Shaping a minibinder for a bacterial CENP-V/GFA domain

A tryptophan on a loop is the landmark of this site on a bacterial CENP-V/GFA domain-containing protein. The site also holds several arginines, cysteines and isoleucines.

Target sequence: MQIDGGCHCGRITYQAQIDPDRVSICHCTDCQTLTGSPFRVTVICAAEDVRLTAGSPRRYTKLGDNGRPRHQHFCSDCGTPLFSSGEGGGDWGIRWGSIRQRDRLSPRRQIWCGSAVGWLDQITGLPGRPGD

Starting minibinder, 93 residues: GSEEKKKKEMRKYLKEAAEVVRKEFKDEELANQLEEVADNIEKKSWEEILKVLKDVMYYYGKSAKLIDLTERIGKLEGYDSDETMEVISSSPQ

Predicted starting complex, target first:
Amino acid sequence: MQIDGGCHCGRITYQAQIDPDRVSICHCTDCQTLTGSPFRVTVICAAEDVRLTAGSPRRYTKLGDNGRPRHQHFCSDCGTPLFSSGEGGGDWGIRWGSIRQRDRLSPRRQIWCGSAVGWLDQITGLPGRPGD
Amino acid sequence: GSEEKKKKEMRKYLKEAAEVVRKEFKDEELANQLEEVADNIEKKSWEEILKVLKDVMYYYGKSAKLIDLTERIGKLEGYDSDETMEVISSSPQ
């Protein structure tokens, strides 16, 4: 599946070739903090299948508990998170929210479910108005 | 805990994964590979364990039980959620 995406301000854009079966949820508390949301939705793809078409993201690096670095790539102008990556030519994670075709990409699996927010399954029962 | 406790838990989880692969998915060859790794855990590098886990996730990565077992094994090696996500979403070898 061919996709394109970018940050909210439009300074960074990219194209990618993805498998729509590789969409996953992570409920870990780091993911909650990094997204500002109850969970992170990521599309995993090979690094060589992602191409920047404009701009360059800023990189935030955190060492994991095992000493291995993880990189978070984001727009320094508007804060939009775009990718996650590790060291050495592995897979990249594309942040679902940055993908233009995201309405065609539904999660297929989830991890770290033990830290999922306790109100997650209440969302469909909350009061809401269409079209506001 | 100790390296020995880690290897004992990895053996347990790998044998549980072999049972799921054999009984739910009828894949004797991959189940035997998992058991071989488990039975020889003291001689296996993480890279060897990781290779068989990636094979399991490539073929049977929609199994909630195999996802959970893979997550548990990764945690014993200090894998975070990003590293675990890459294993669970493995590409073909």

Every structure and outcome here is a computed prediction, and none is a laboratory measurement. Each round makes one or more replacements in the parent, the best design up to that point.

1. What do S81Y and E83Y do in the binder's helix 5? The variant is predicted to bind far more weakly. In the parent, S81 rests against target C28 and W112, while E83 forms a salt bridge with target R68. Crowding or the lost charge could be responsible, but the variant cannot be placed reliably, and it is dropped.

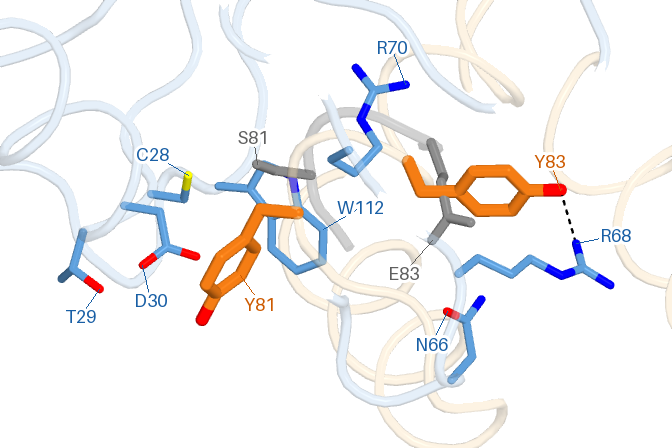
S81Y and E83Y near target C28, R68, R70 and W112, with old side chains gray, new ones orange and target residues blue. Each close-up shows one of several predicted models, with close polar atoms joined by dashes; some don't hold up in repeat predictions, and the text doesn't count them.

2. How do E71L and K75R in helix 4 fare with G78Q in the following loop? Predicted binding is much weaker, so the parent stays. Its E71 and K75 lie against target W112, with E71 hydrogen bonding to that residue's backbone, and the G78 backbone bonds to target N66. Leucine cannot make the glutamate's bond, though the variant's position is too uncertain to confirm a cause.

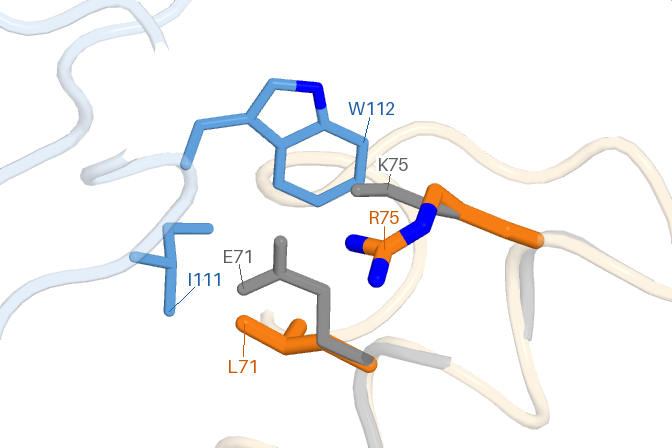
E71L and K75R beside target I111 and W112, with the variant laid onto the parent's pose.

3. What about Y79M in that loop, with T84V and M85D in helix 5? This design is predicted to bind more tightly and becomes the parent. D85 keeps the methionine's contact with target I44 and I111 while adding a hydrogen bond to target S24 and a salt bridge to R40. V84, like the threonine, meets target I111 and W112, whereas M79 only grazes target R68, where the tyrosine rested. Binder E77 and D82 also gain salt bridges. Better charge pairing is a plausible reason, but no replacement is isolated.

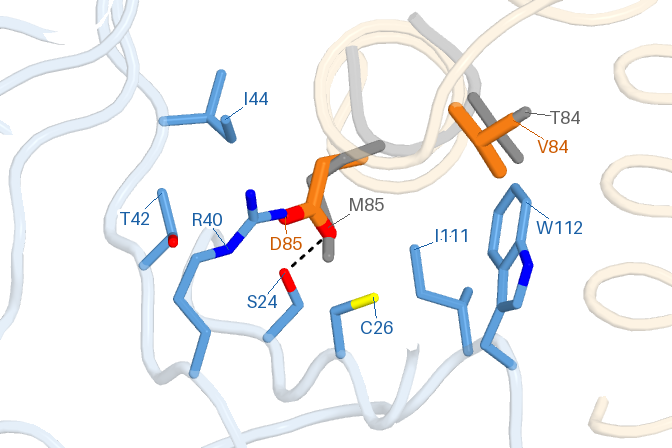
M85D and T84V among target S24, R40, I44, I111 and W112.

4. What follows from K75F in helix 4, with D85M and S89Y in helix 5? Binding is expected to be far weaker, and none is kept. Methionine gives up the aspartate's bonds to target S24 and R40. Y89 retains a backbone bond to target R22 but loses the serine's bond to R109, and F75 has less contact with target W112 than the lysine had. These polar losses probably contribute.

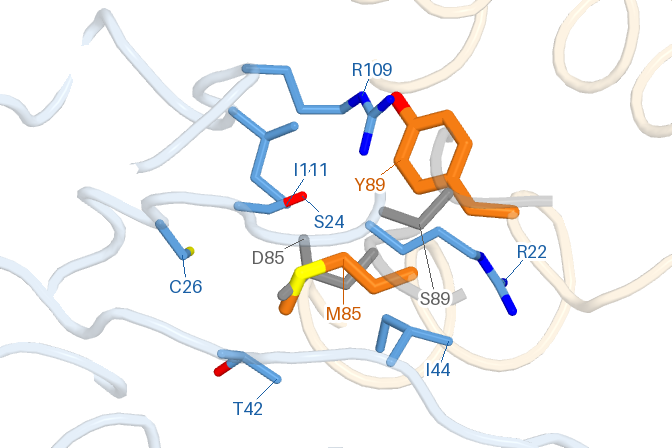
D85M and S89Y near target R22, S24, I44 and R109.

5. Does pairing T70V in helix 4 with S81H matter? Predicted binding is about the same, and the parent stands. Binder position 70 has no lasting target contact in either form. H81 keeps the serine's contact with target W112, reaches C26, C28 and C31, and hydrogen bonds to R40. Bonds lost from binder D82 and S89 may offset these gains.

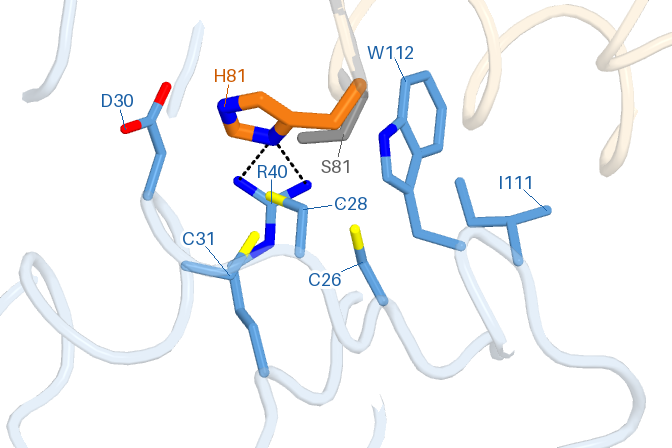
S81H beside target C26, C28, C31, R40 and W112.

6. How does the binder respond to K75D and S81G? It is predicted to bind more weakly, so both are discarded. D75 still lies against target W112, but G81 hardly reaches it, and binder D85 loses contact with target I111. Glycine may also loosen helix 5, although its effect cannot be separated from the charge reversal.

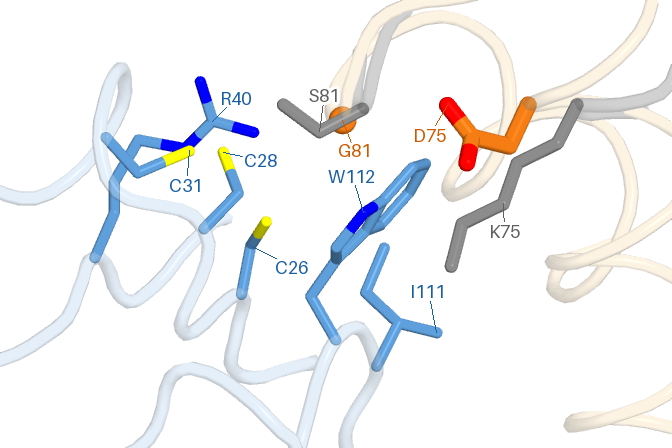
S81G and K75D near target C26, R40, I111 and W112.

7. What does D82N do alone in helix 5? Far weaker binding is predicted, and the aspartate stays. D82 forms salt bridges with target R40, R70 and R95 and hydrogen bonds with target Q72 and S84. Asparagine is similar in size but neutral, so it probably suits this positive cluster poorly. No dependable binding arrangement emerges for it.

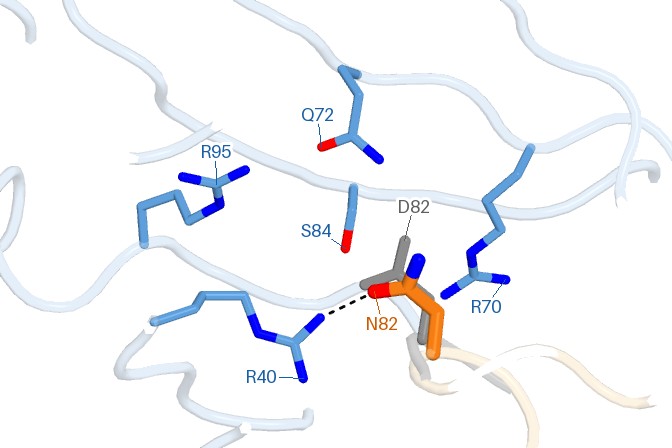
D82N among target R40, R70, Q72, S84 and R95.

8. What comes of S91K in the binder's tail? Modelled binding is essentially unchanged, and the lysine is not adopted. It lies along target R22, which the serine only brushes. Extra contact between positively charged side chains may offer little net benefit.

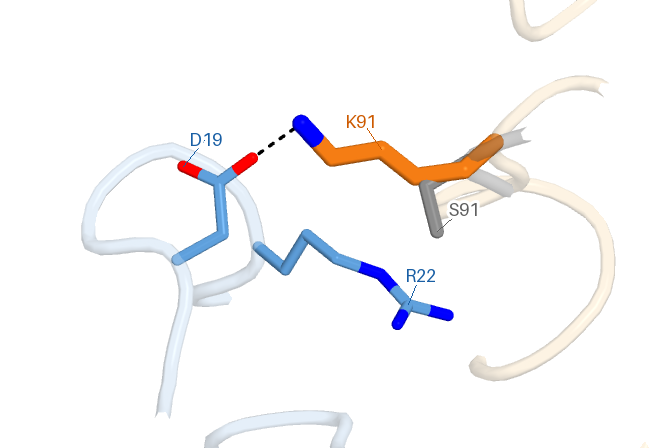
S91K near target D19 and R22.

9. How does S81I fare by itself? It is predicted to bind much more weakly and is rejected. Isoleucine keeps the contact with target W112 and adds C26, C28 and C31, but binder V84 leaves target I111 and binder E77 loses its salt bridge to target R68. Since the larger histidine is tolerated, the trouble may be isoleucine's branched, nonpolar shape more than its size.

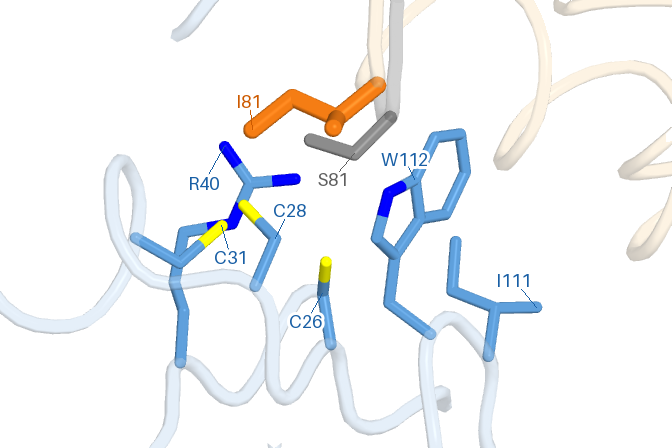
S81I beside target C26, C28, C31 and W112.

10. What happens with I67L in helix 4 and S89D? The predicted grip weakens, leaving the parent in place. Either residue at binder position 67 only skims the target. D89 turns the serine's hydrogen bond with target R109 into a salt bridge, but binder D85 and E86 lose contact with target I111 and I44, respectively. That lost packing may outweigh the new charge pair.

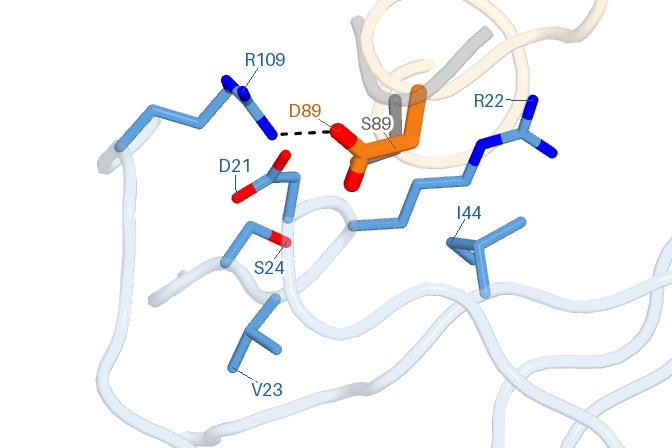
S89D near target R22, S24, I44 and R109.

11. What if S81H, I88V and S89T come together in helix 5? Expected binding stays about level, and none is carried forward. H81 again reaches the target's cysteines and R40, and V88 preserves the isoleucine's contacts with target R109 and I111. T89 touches R109 without the serine's hydrogen bond, while binder E86 comes close to the like charge of target D91. Gains and losses may cancel.

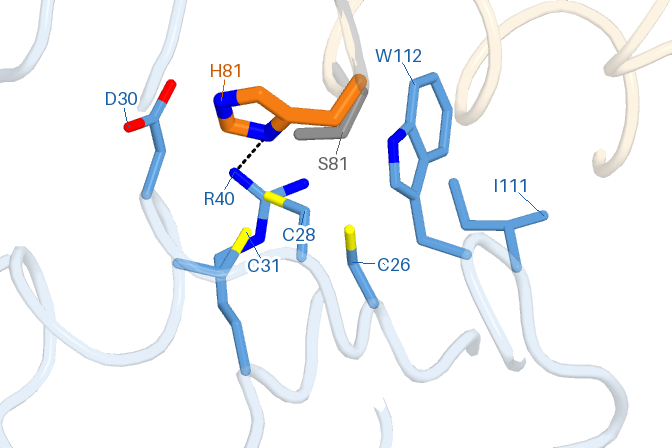
S81H among target C26, C28, C31, R40 and W112.

12. What is the effect of D82G? The variant is predicted to bind more weakly and is set aside. Glycine forfeits the aspartate's salt bridges and hydrogen bonds. Binder D80 picks up a salt bridge with target R70, which might explain why the penalty is smaller than with asparagine.

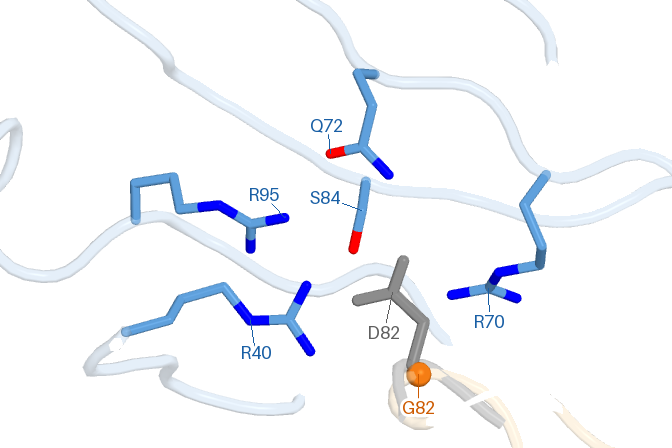
D82G near target R40, R70, Q72, S84 and R95.

13. Where do E77G in helix 4 and I88D in helix 5 lead? They lead to far weaker predicted binding, and the parent remains. G77 trades a salt bridge with target R68 for a backbone bond, while D88 adds a salt bridge to target R109. Meanwhile, binder E71 and K75 both let go of target W112. The interface appears to shift, and its new charge pairs seem unable to compensate.

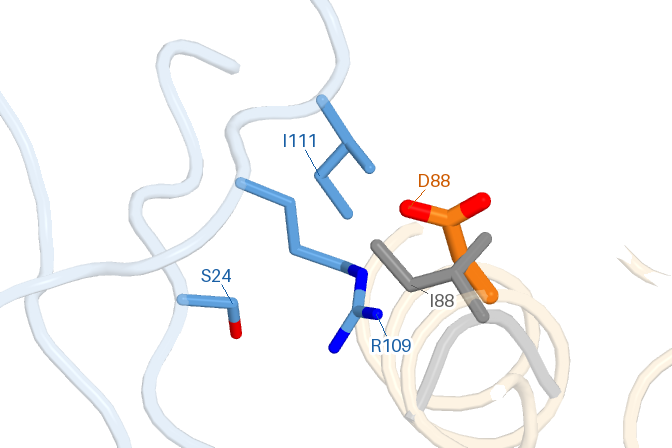
I88D beside target S24, R109 and I111.

14. How do E71Y and G78S affect the end of helix 4 and its loop? Computed binding is much weaker, with no trustworthy placement, so neither is kept. Tyrosine may disrupt the bond from E71 to the backbone of target W112, or serine may disturb the glycine turn that meets target N66. As in round 2, these positions change together, leaving the cause open.

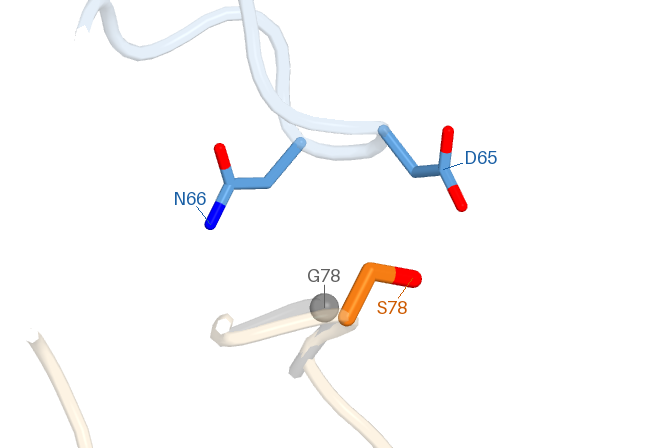
G78S near target D65 and N66.

15. What do M79D and D82E bring? The pair is predicted to bind far more weakly and is dropped. The parent's M79 makes only glancing contact, whereas D82 sits among target R40, R70 and R95. Glutamate keeps the charge but may be too long. The variant's placement is uncertain, however, and M79D could also be responsible.

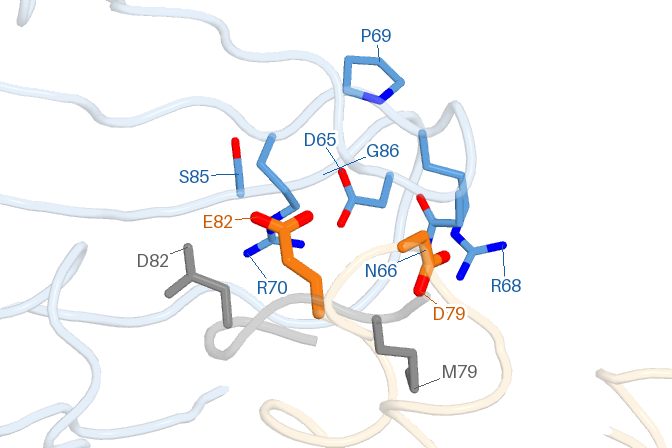
D82E and M79D near target N66, R68 and R70, with the variant laid onto the parent's pose.

16. What does S89N do alone? Tighter binding is predicted, making this the new parent. Asparagine preserves the serine's bonds to target R22 and R109 and its contact with I44, and adds a hydrogen bond to target S24. The longer, neutral amide probably helps by spanning S24 and R109, even though binder D85 loses contact with target I111.

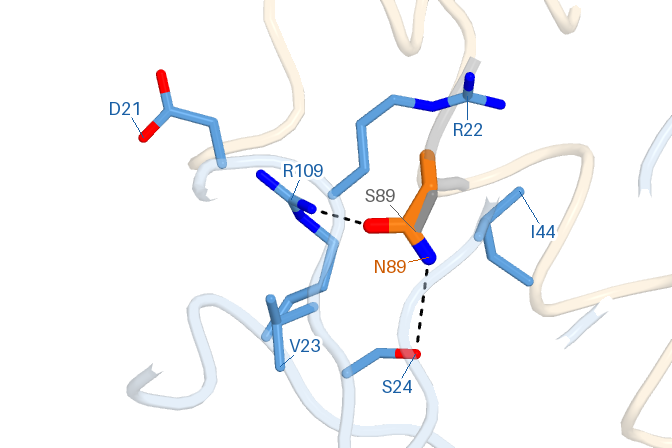
S89N among target R22, S24, I44 and R109.

17. How does Y59K in helix 3 combine with I88V? The design is expected to bind more tightly, and both replacements pass into the parent. Neither residue at binder position 59 steadily touches the target, and V88 meets target R109 and I111 as isoleucine does. Binder E83 gains contact with target R70, and binder D85 shifts from target I44 to I111, but binder K62 nears the like charge of target R108. These contacts do not clearly explain the gain.

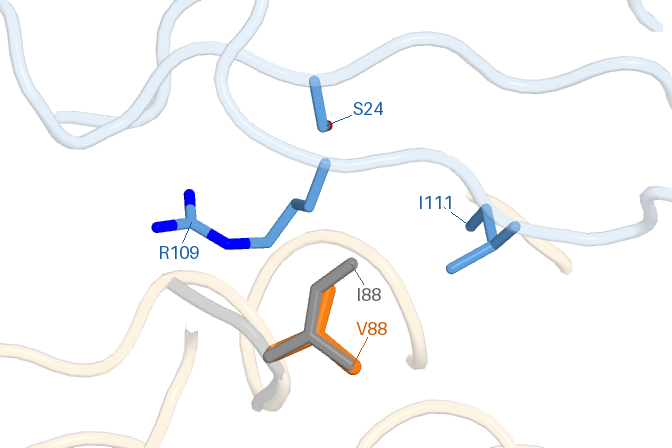
I88V beside target S24, R109 and I111.

18. What results from S81P and N89D? Predicted binding is weaker, and the parent is retained. P81 adds contact with the target's cysteines, and D89 keeps the bond to target S24 while forming a salt bridge with R109. However, binder E77 loses its salt bridge to target R68 and binder D85 leaves target I111, losses that may outweigh the additions.

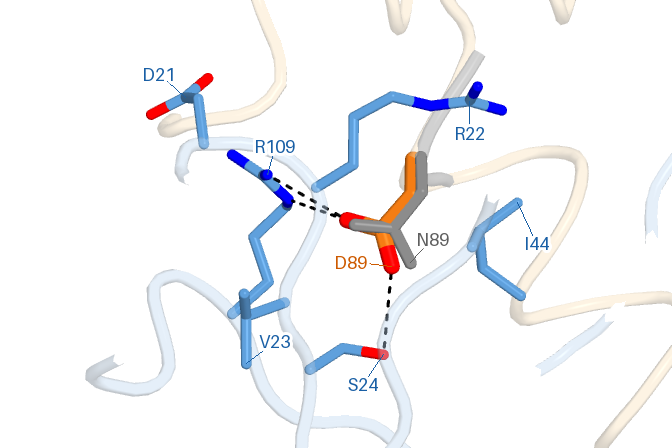
N89D near target R22, S24, I44 and R109.

The best design comes from round 17. It carries Y59K, Y79M, T84V, M85D, I88V and S89N, has a confidently modelled interface, and is predicted to bind far more tightly than the start.

Final sequence: GSEEKKKKEMRKYLKEAAEVVRKEFKDEELANQLEEVADNIEKKSWEEILKVLKDVMYKYGKSAKLIDLTERIGKLEGMDSDEVDEVVNSSPQ

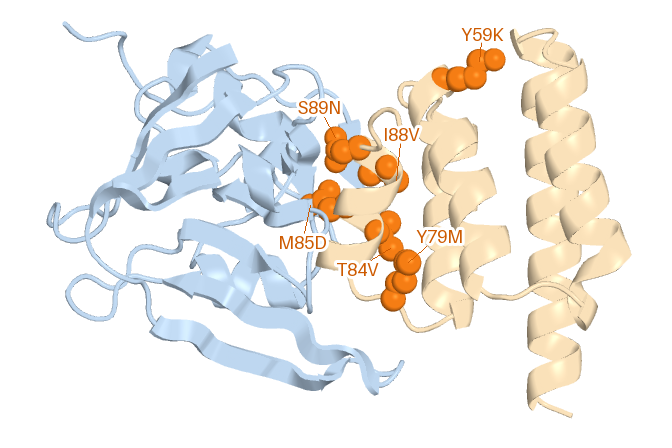
The whole final complex, with the target pale blue, the binder pale orange and side chains that differ from the start as orange spheres.

What does this target want from a binder? The predictions favor an acidic helix 5 facing the target's arginines. Aspartate at binder position 82 has the most direct support, and D85, E83 and E86 extend the charge pairing to target R40, R68 and R70. Asparagine is favored at binder position 89, linking target S24 and R109. Valines at binder positions 84 and 88 suit target I111, though neither is tested alone. The best design also keeps E71 and K75 against target W112, E77 paired with target R68, and G78 beside target N66.

The predictions argue against removing the charge of binder D82 or placing isoleucine at position 81, where serine suffices and histidine is tolerated. Combinations that pull helix 4 off target W112, or that put aspartate at binder position 88 or 89, also fare poorly. Even on this arginine-rich surface, a new salt bridge seems to help only when the surrounding contacts survive.